Client: The target is glucokinase from Desulfovibrionaceae, with this sequence: MPYIMAVDLGGTNCRFAGFTLDKGILSLHRMGKRKTAELPDTGALISACGTALDRHPRTADAFVVGMAGPVADPLKARLTNAPLEVDLTDAGERYGIRSCRIINDFTAEACACLTEAGSSAHCVLDAPGPRPAGPIGIIGAGTGLGTASLIRDSHGSWLPLPAEGGHVIFPFIGKEEAAFQDFAARELGLACLSGDDVLSGRGLRLLHLFLTGERREAHEIAAEAFGSETGTLRWYARFYARACRNWALSTLCTGGLFITGGIALRNPLVTECAAFREAFYEGPHRRLLERIPVRRFTDMNSGLWGSAWFGMRMTA

The starting design is a 64-residue minibinder: EPIPLTLADTRELQEAFDALDSEVDPEAAFFGGPSKRKGKRSDDEMDRLADEILEDFIRRKRAR

Modelled complex:
């Protein structure tokens, strides 16, 4: 029975998970975590994984590391917000690891759509009728705004496509939003804003300051404003929905759009309020958008499931 | 043979990990970014407490 180890390597926390594969079905058996600052190099990462999962990565049939930032080399990458460089180029010789890969964190999130984590996702916007076999889109806000998609290749196999859709210039509509754009651009010292600037914690802080005059931490804003239909919630949800609809149109994800990321997962009203629904369907492409089911992950460990799915493909 | 963890199990574990992280730096725990606050616990201690949460959870699940 194949055994797959998945790592979610973030700037603050590193999470580990061990999976078994039986007849194409992944089963999660153990999880663990470490502070990323306690992991100075690849050897420390591998040792911490072995301790956390009570099983050394050399015993795994696949070892997959999902991490933030662009991943140009499948065996070597540097973490965006920390000094750690993960280097698996000699992993067989140095660590006994037979099969390993580094993937981008949103490649992992895209793959998670194909796992139990995806099949258990919450329905945000229903699309009744037969669901066509089409691309799948993934989008989510947390530290920043991440995007990815899935397409089928000529053999019918799923292929994850990375993207930097969160760094595309964000569209503002009307006089009120133009005023916010000008305010936030000045506060950030930027010529223009991306979706990453708008939907991140810093964007949320600036939005709340713009609307209320109060400087608050993003987690405090969520606690006070995301439990009901406040002005801050309505504007943030509108912006979130706009990012989601633009990604859906860019990918033509008739196979579904999946929302991930800690902000929406911890604050369901962000995607479940009327402002989100209205902004998602707004504009000339409503008929197409109405055919795209929108779902939200309910499991914060979706990236670990996605890395395990990627590892499953490596054992085939 | 190990008993598999359900999605409900993983949610419970993640909520416990998040609660621990939020005691130290709730903003970083909320967004997953670098901590800007100096908490009362070292990263080493946080790792030990996270391990205790996991082992207690596994023990309780196996006792069912």
């Amino acid at each position: 029975m194949p055994y797959i180890m998945a790592v979610d390597l973030g700037g603050t926390n590193c999470r580990f998970a061990g999976f078994t594969l039986d007849k194409g079905i992944l089963s999660l058996h153990r999880m663990g975590k470490r502070k990323t600052a306690e992991l100075p190099d690849t050897g420390a990462l591998i040792s911490a994984c072995g301790t956390a999962l009570d099983r050394h990565p050399r015993t795994a049939d696949a070892f997959v590391v999902g991490m933030a930032g662009p991943v140009a080399d499948p065996l070597k990458a540097r973490l965006t917000n920390a000094p750690l460089e993960v280097d698996l180029t000699d992993a067989g010789e140095r660590y006994g690891i037979r099969s390993c890969r580094i993937i981008n964190d949103f490649t992992a999130e895209a793959c998670a759509c194909l796992t139990e984590a995806g099949s258990s996702a919450h329905c945000v916007l229903d699309a009744p009728g037969p669901r066509p076999a089409g691309p799948i889109g993934i989008i989510g806000a947390g530290t920043g705004l991440g995007t990815a998609s899935l397409i089928r290749d000529s053999h019918g196999s799923w292929l994850p496509l990375p993207a930097e859709g969160g760094h595309v210039i964000f569209p503002f509509i009307g006089k009120e939003e133009a005023a916010f754009q000008d305010f936030a651009a000045r506060e950030l010292g930027l010529a223009c804003l991306s979706g990453d600037d708008v939907l991140s914690g810093r964007g949320l802080r600036l939005l709340h300051l713009f609307l209320t005059g109060e400087r608050r931490e993003a987690h405090e804003i969520a606690a006070e404003a995301f439990g009901s239909e406040t002005g801050t919630l309505r504007w943030y949800a509108r912006f979130y929905a706009r990012a989601c609809r633009n990604w859906a149109l860019s990918t033509l994800c008739t196979g579904g759009l999946f929302i991930t990321g800690g902000i929406a997962l911890r604050n369901p009203l962000v995607t479940e309020c009327a402002a989100f629904r209205e902004a998602f369907y707004e504009g000339p492409h409503r008929r197409l958008l109405e055919r795209i089911p929108v779902r939200r992950f309910t499991d914060m460990n979706s990236g670990l499931w996605g890395s395990a799915w990627f590892g499953m493909r490596m054992t085939a | 043979e190990p008993i598999p963890l359900t999605l409900a199990d993983t949610r419970e574990l993640q909520e416990a990990f998040d609660a621990l992280d939020s005691e130290v730096d709730p903003e970083a725990a909320f967004f997953g970014g670098p901590s800007k606050r100096k908490g009362k616990r070292s990263d080493d201690e946080m790792d030990r407490l996270a391990d205790e949460i996991l082992e207690d959870f596994i023990r309780r699940k196996r006792a069912r």

How does it sit on the target?

Consultant: Every structure and outcome here is computed by a structure prediction model, with no binding measured. The binder's opening loop runs along the target strand carrying L28, H29 and R30. Its first helix lies across the target's M31, K33, D299 and M300, and its second sets F30 and F31 near the target's A218 and I263. The third helix turns acidic side chains toward the target's basic R30, R34 and K35. Each design is made from the best so far, called the template, and compared with it.

Client: What happens with L7Q and D51A?

Consultant: This design scores below the template. The binder's L7 rests against the target's E116, D299 and W305, while its D51 forms a salt bridge with target R34. Glutamine is more polar than leucine and alanine has no charge, so either could be costly, but the variant has no reliable pose to inspect.

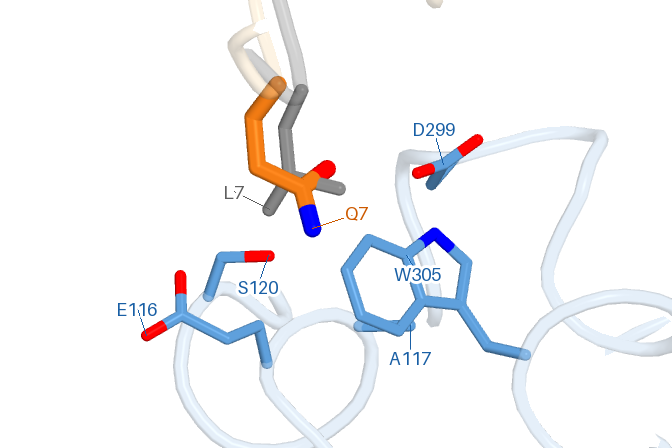
L7Q near target E116, D299 and W305, with the old side chain gray, the new one orange and target residues blue. Throughout, dashed lines are the polar contacts of just the one model drawn; a bond that most other predictions lack is treated as absent in the text.

Client: What about T10Y with Q14H?

Consultant: The pair is predicted to destabilize the complex. In the template's first helix, T10 touches target M31 and hydrogen-bonds to D299, and Q14 hydrogen-bonds to target R15 beside M300. Rings may fit these polar sites poorly, although the model cannot place the variant with confidence.

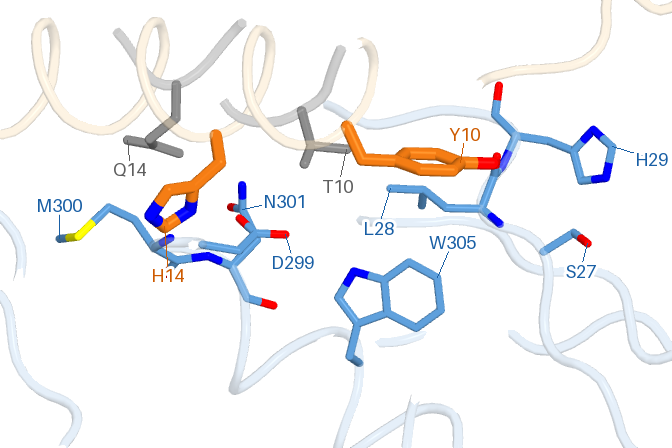
T10Y and Q14H laid onto the template's pose, near target H29, D299 and M300.

Client: And S35A with E55A?

Consultant: By the model, that design is less likely to bind. Binder S35 only grazes target T12, whereas E55, in the third helix, pairs with target R30. Losing that salt bridge is a plausible cause, but the mutations come together and the new pose is uncertain.

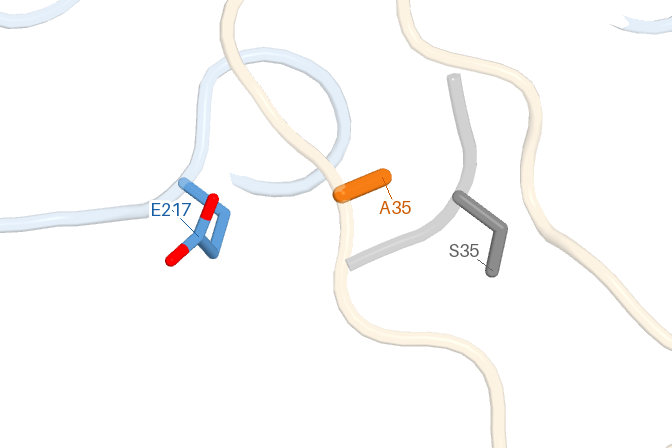
S35A laid onto the template's pose, with target E217.

Client: How does D51E do on its own?

Consultant: It scores below the template. Glutamate keeps the charge that pairs with target R34 but adds a methylene group. No dependable pose emerges, so I can only infer that reach matters here as well as charge.

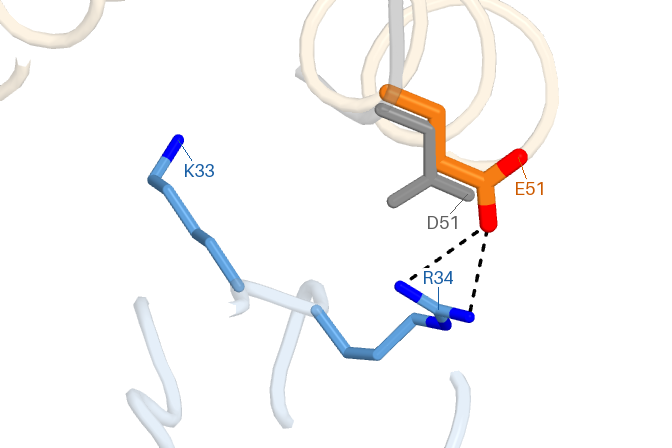
D51E beside target K33 and R34.

Client: What does P4V do?

Consultant: It is predicted to stabilize the complex greatly, and this design becomes the template. Proline lies against target H29, while valine contacts target S27. The binder's I3 gains a backbone hydrogen bond to H29 and its F30 reaches target I263, though its R11 loses a hydrogen bond to target T298. Proline restricts the backbone, so replacing it may let the loop settle along the target strand.

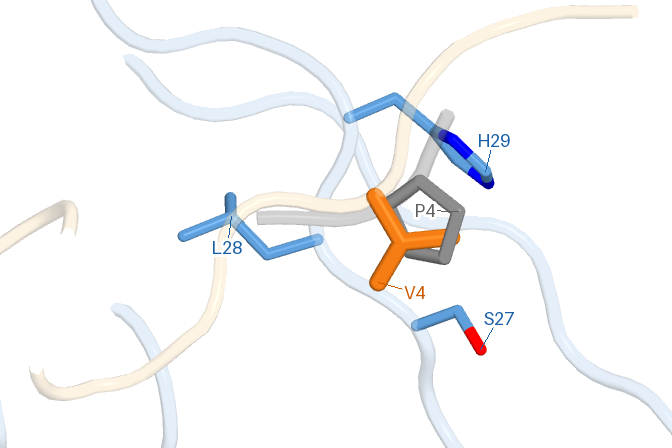
P4V next to target S27, L28 and H29.

Client: How about S35Q with M46Y?

Consultant: That design scores far below the template. Binder residue 35 trades a backbone hydrogen bond with target T12 for a hydrogen bond to target K35. Y46 touches K35, as methionine does, and adds a bond to target K33. Meanwhile, the binder's D21 loses its hydrogen bond to target N13, and its F30 and D47 lose packing against target I263 and K35, respectively. The larger side chains may make their new bonds at the expense of the surrounding fit.

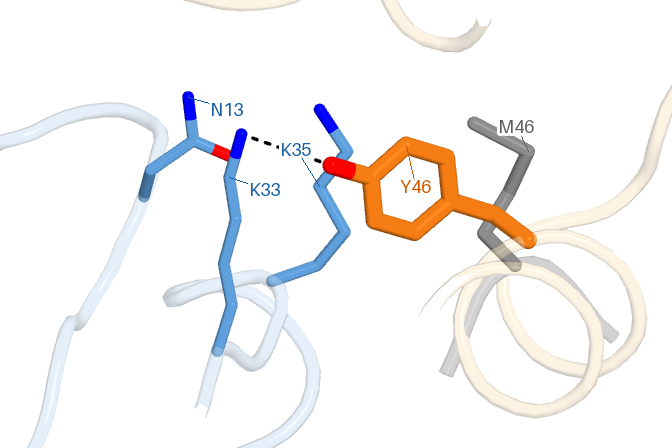
M46Y near target N13, K33 and K35.

Client: What comes of D44A with L54Y?

Consultant: The design is more likely to bind, by the model, and both mutations carry forward. Alanine removes a negative charge close to target E38. Binder L54 touches target M31, and tyrosine keeps that contact, extends to R30 and hydrogen-bonds to the M31 backbone. Less repulsion, broader packing or both could explain the gain, which comes despite binder V4 losing touch with target S27.

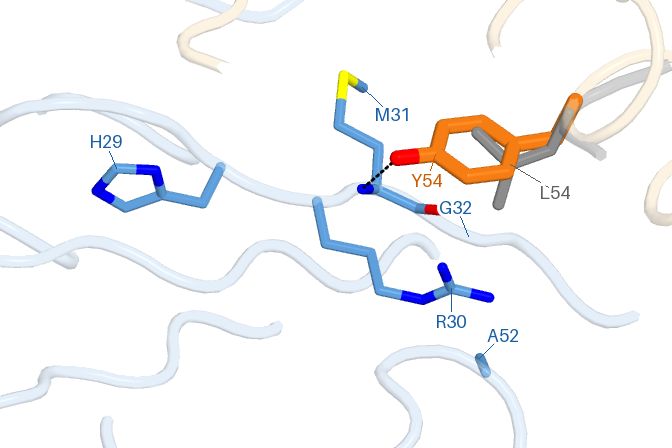
L54Y alongside target H29, R30 and M31.

Client: And E27H with Y54K?

Consultant: Together they are predicted to destabilize the complex severely. Although binder E27 sits near the target's acidic E217, it forms a salt bridge with R205 and hydrogen-bonds to the backbone of A218 and H219. A mostly neutral histidine would replace that carboxylate poorly, and lysine at 54 could bring positive charge near target R30. Both explanations are inferences, since the variant's placement is unresolved.

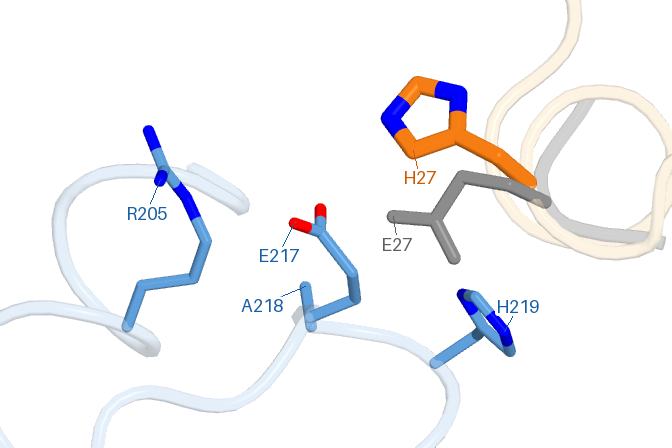
E27H among target R205, E217, A218 and H219.

Client: Where do L5H and D18W land?

Consultant: Far below the template in score. Binder L5 pairs its backbone with target L28 and lies along the strand through M31, while binder D18 forms a salt bridge with target R266. Histidine makes the first site more polar, and tryptophan swaps charge for bulk at the second. Either might disrupt the fit, but there is no trustworthy pose to show how.

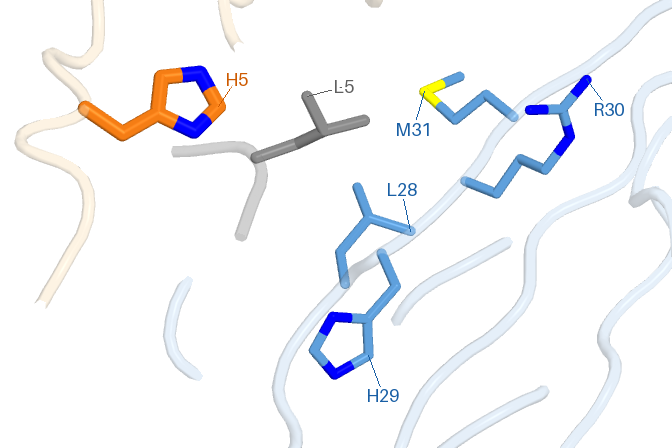
L5H laid onto the template's pose, by target L28, H29, R30 and M31.

Client: What about S22A with F31L?

Consultant: This design scores above the template and replaces it. Neither serine nor alanine at 22 makes lasting contact with the target. Leucine at 31 keeps phenylalanine's contacts with target G142, G201 and I263, and gives up A218. Alanine generally favors helices, and leucine may fit the site more easily, but the contacts do not explain the gain or assign it to either mutation.

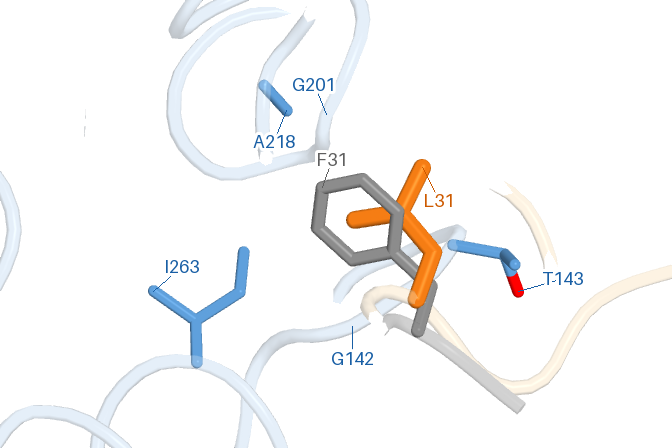
F31L among target G142, G201, A218 and I263.

Client: What is the effect of V4L?

Consultant: It scores about level with the template, so valine stays. V4 touches target S27 in this template, and leucine does the same. That fits the idea that escaping proline's constraint matters more than the exact size of the replacement.

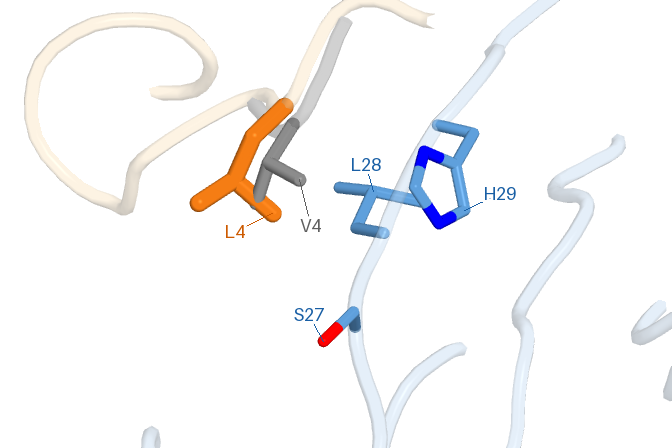
V4L next to target S27, L28 and H29.

Client: And I3Y with L7Y?

Consultant: The model makes this design less likely to bind. Binder residue 3 keeps its backbone hydrogen bond to target H29, which the binder's P2 now touches too. Y7 hydrogen-bonds to target T298 and stays against D299, but lacks leucine's contacts with E116 and W305. The polar bonds may not repay that lost packing, though I3Y could also contribute.

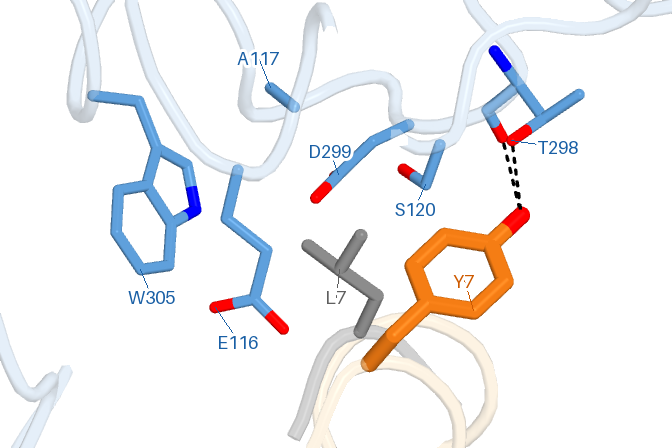
L7Y near target E116, T298, D299 and W305.

Client: How do F30Y and L31A fare?

Consultant: They are predicted to leave the stability of the complex about unchanged, and the template stands. Y30 retains most of phenylalanine's packing and hydrogen-bonds to target N267, but loses R266. A31 gives up leucine's contacts and just brushes target T143. The binder also loses E27's salt bridge to target R205 and S35's backbone bond to target T12. The mutations may offset each other, but the contacts alone do not explain the tie.

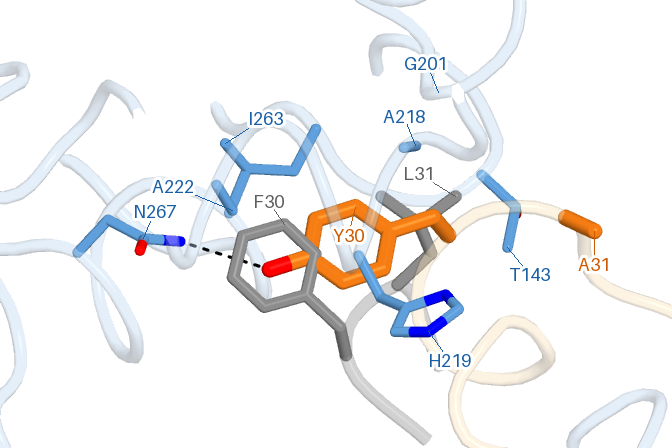
F30Y and L31A, with the old binder laid onto the new pose, near target T143, H219, I263 and N267.

Client: What does D43Q do?

Consultant: It is about as likely to bind as the template, by the model, so it is not kept. Glutamine lies against target K35 and E38, as aspartate does. The like-charge approaches of binder residues 43 and 47 to E38 both disappear, which suggests that easing repulsion here is not enough for a gain.

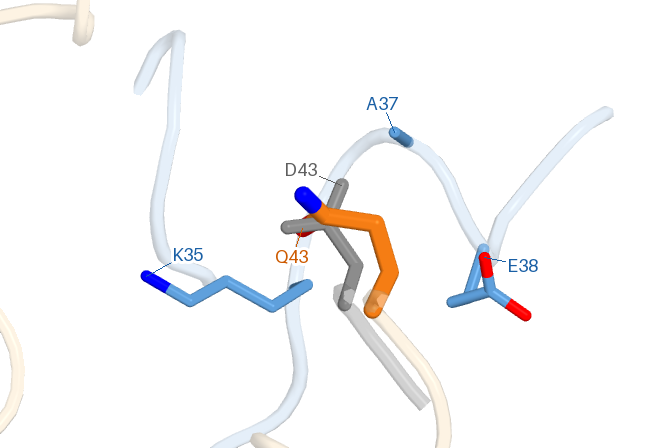
D43Q beside target K35, A37 and E38.

Client: Which design is best overall?

Consultant: The one carrying P4V, S22A, F31L, D44A and L54Y, which scores far above the start and has a confidently predicted interface. Its sequence is: EPIVLTLADTRELQEAFDALDAEVDPEAAFLGGPSKRKGKRSDAEMDRLADEIYEDFIRRKRAR

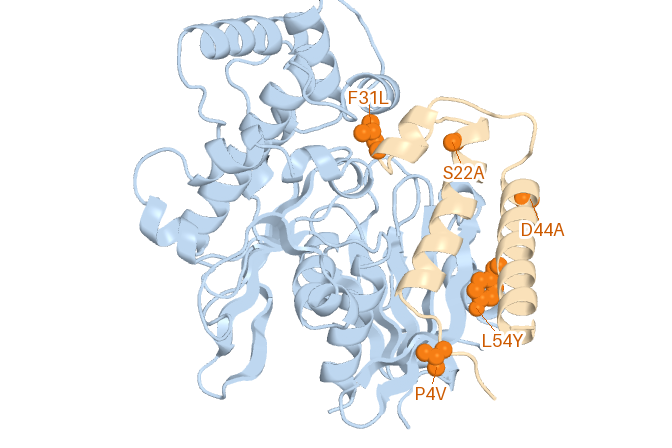
The whole final complex, with the target pale blue, the binder pale orange and side chains that differ from the start as orange spheres.

Client: So what does this target want from a binder?

Consultant: The predictions favor an opening loop that hydrogen-bonds along the target's L28 and H29, with leucine at binder position 5 and valine or leucine, rather than proline, at 4. The favored first helix has an aliphatic L7 against target W305, polar T10 and Q14, and acidic D18 and D21 facing target R266, K33 and K35. The second offers E27 to target R205, an aromatic ring at 30 and leucine at 31. The third keeps D51 and E55 opposite target R34 and R30, with alanine at 44 and tyrosine at 54.

The predictions argue against lengthening D51, and against designs that remove the acids at 18, 27, 51 or 55, replace L5 or L7 with more polar residues, put rings at 10 and 14, or crowd target K33 and K35. Most of these preferences rest on paired mutations, so those at positions 4 and 51, changed singly, have the clearest support.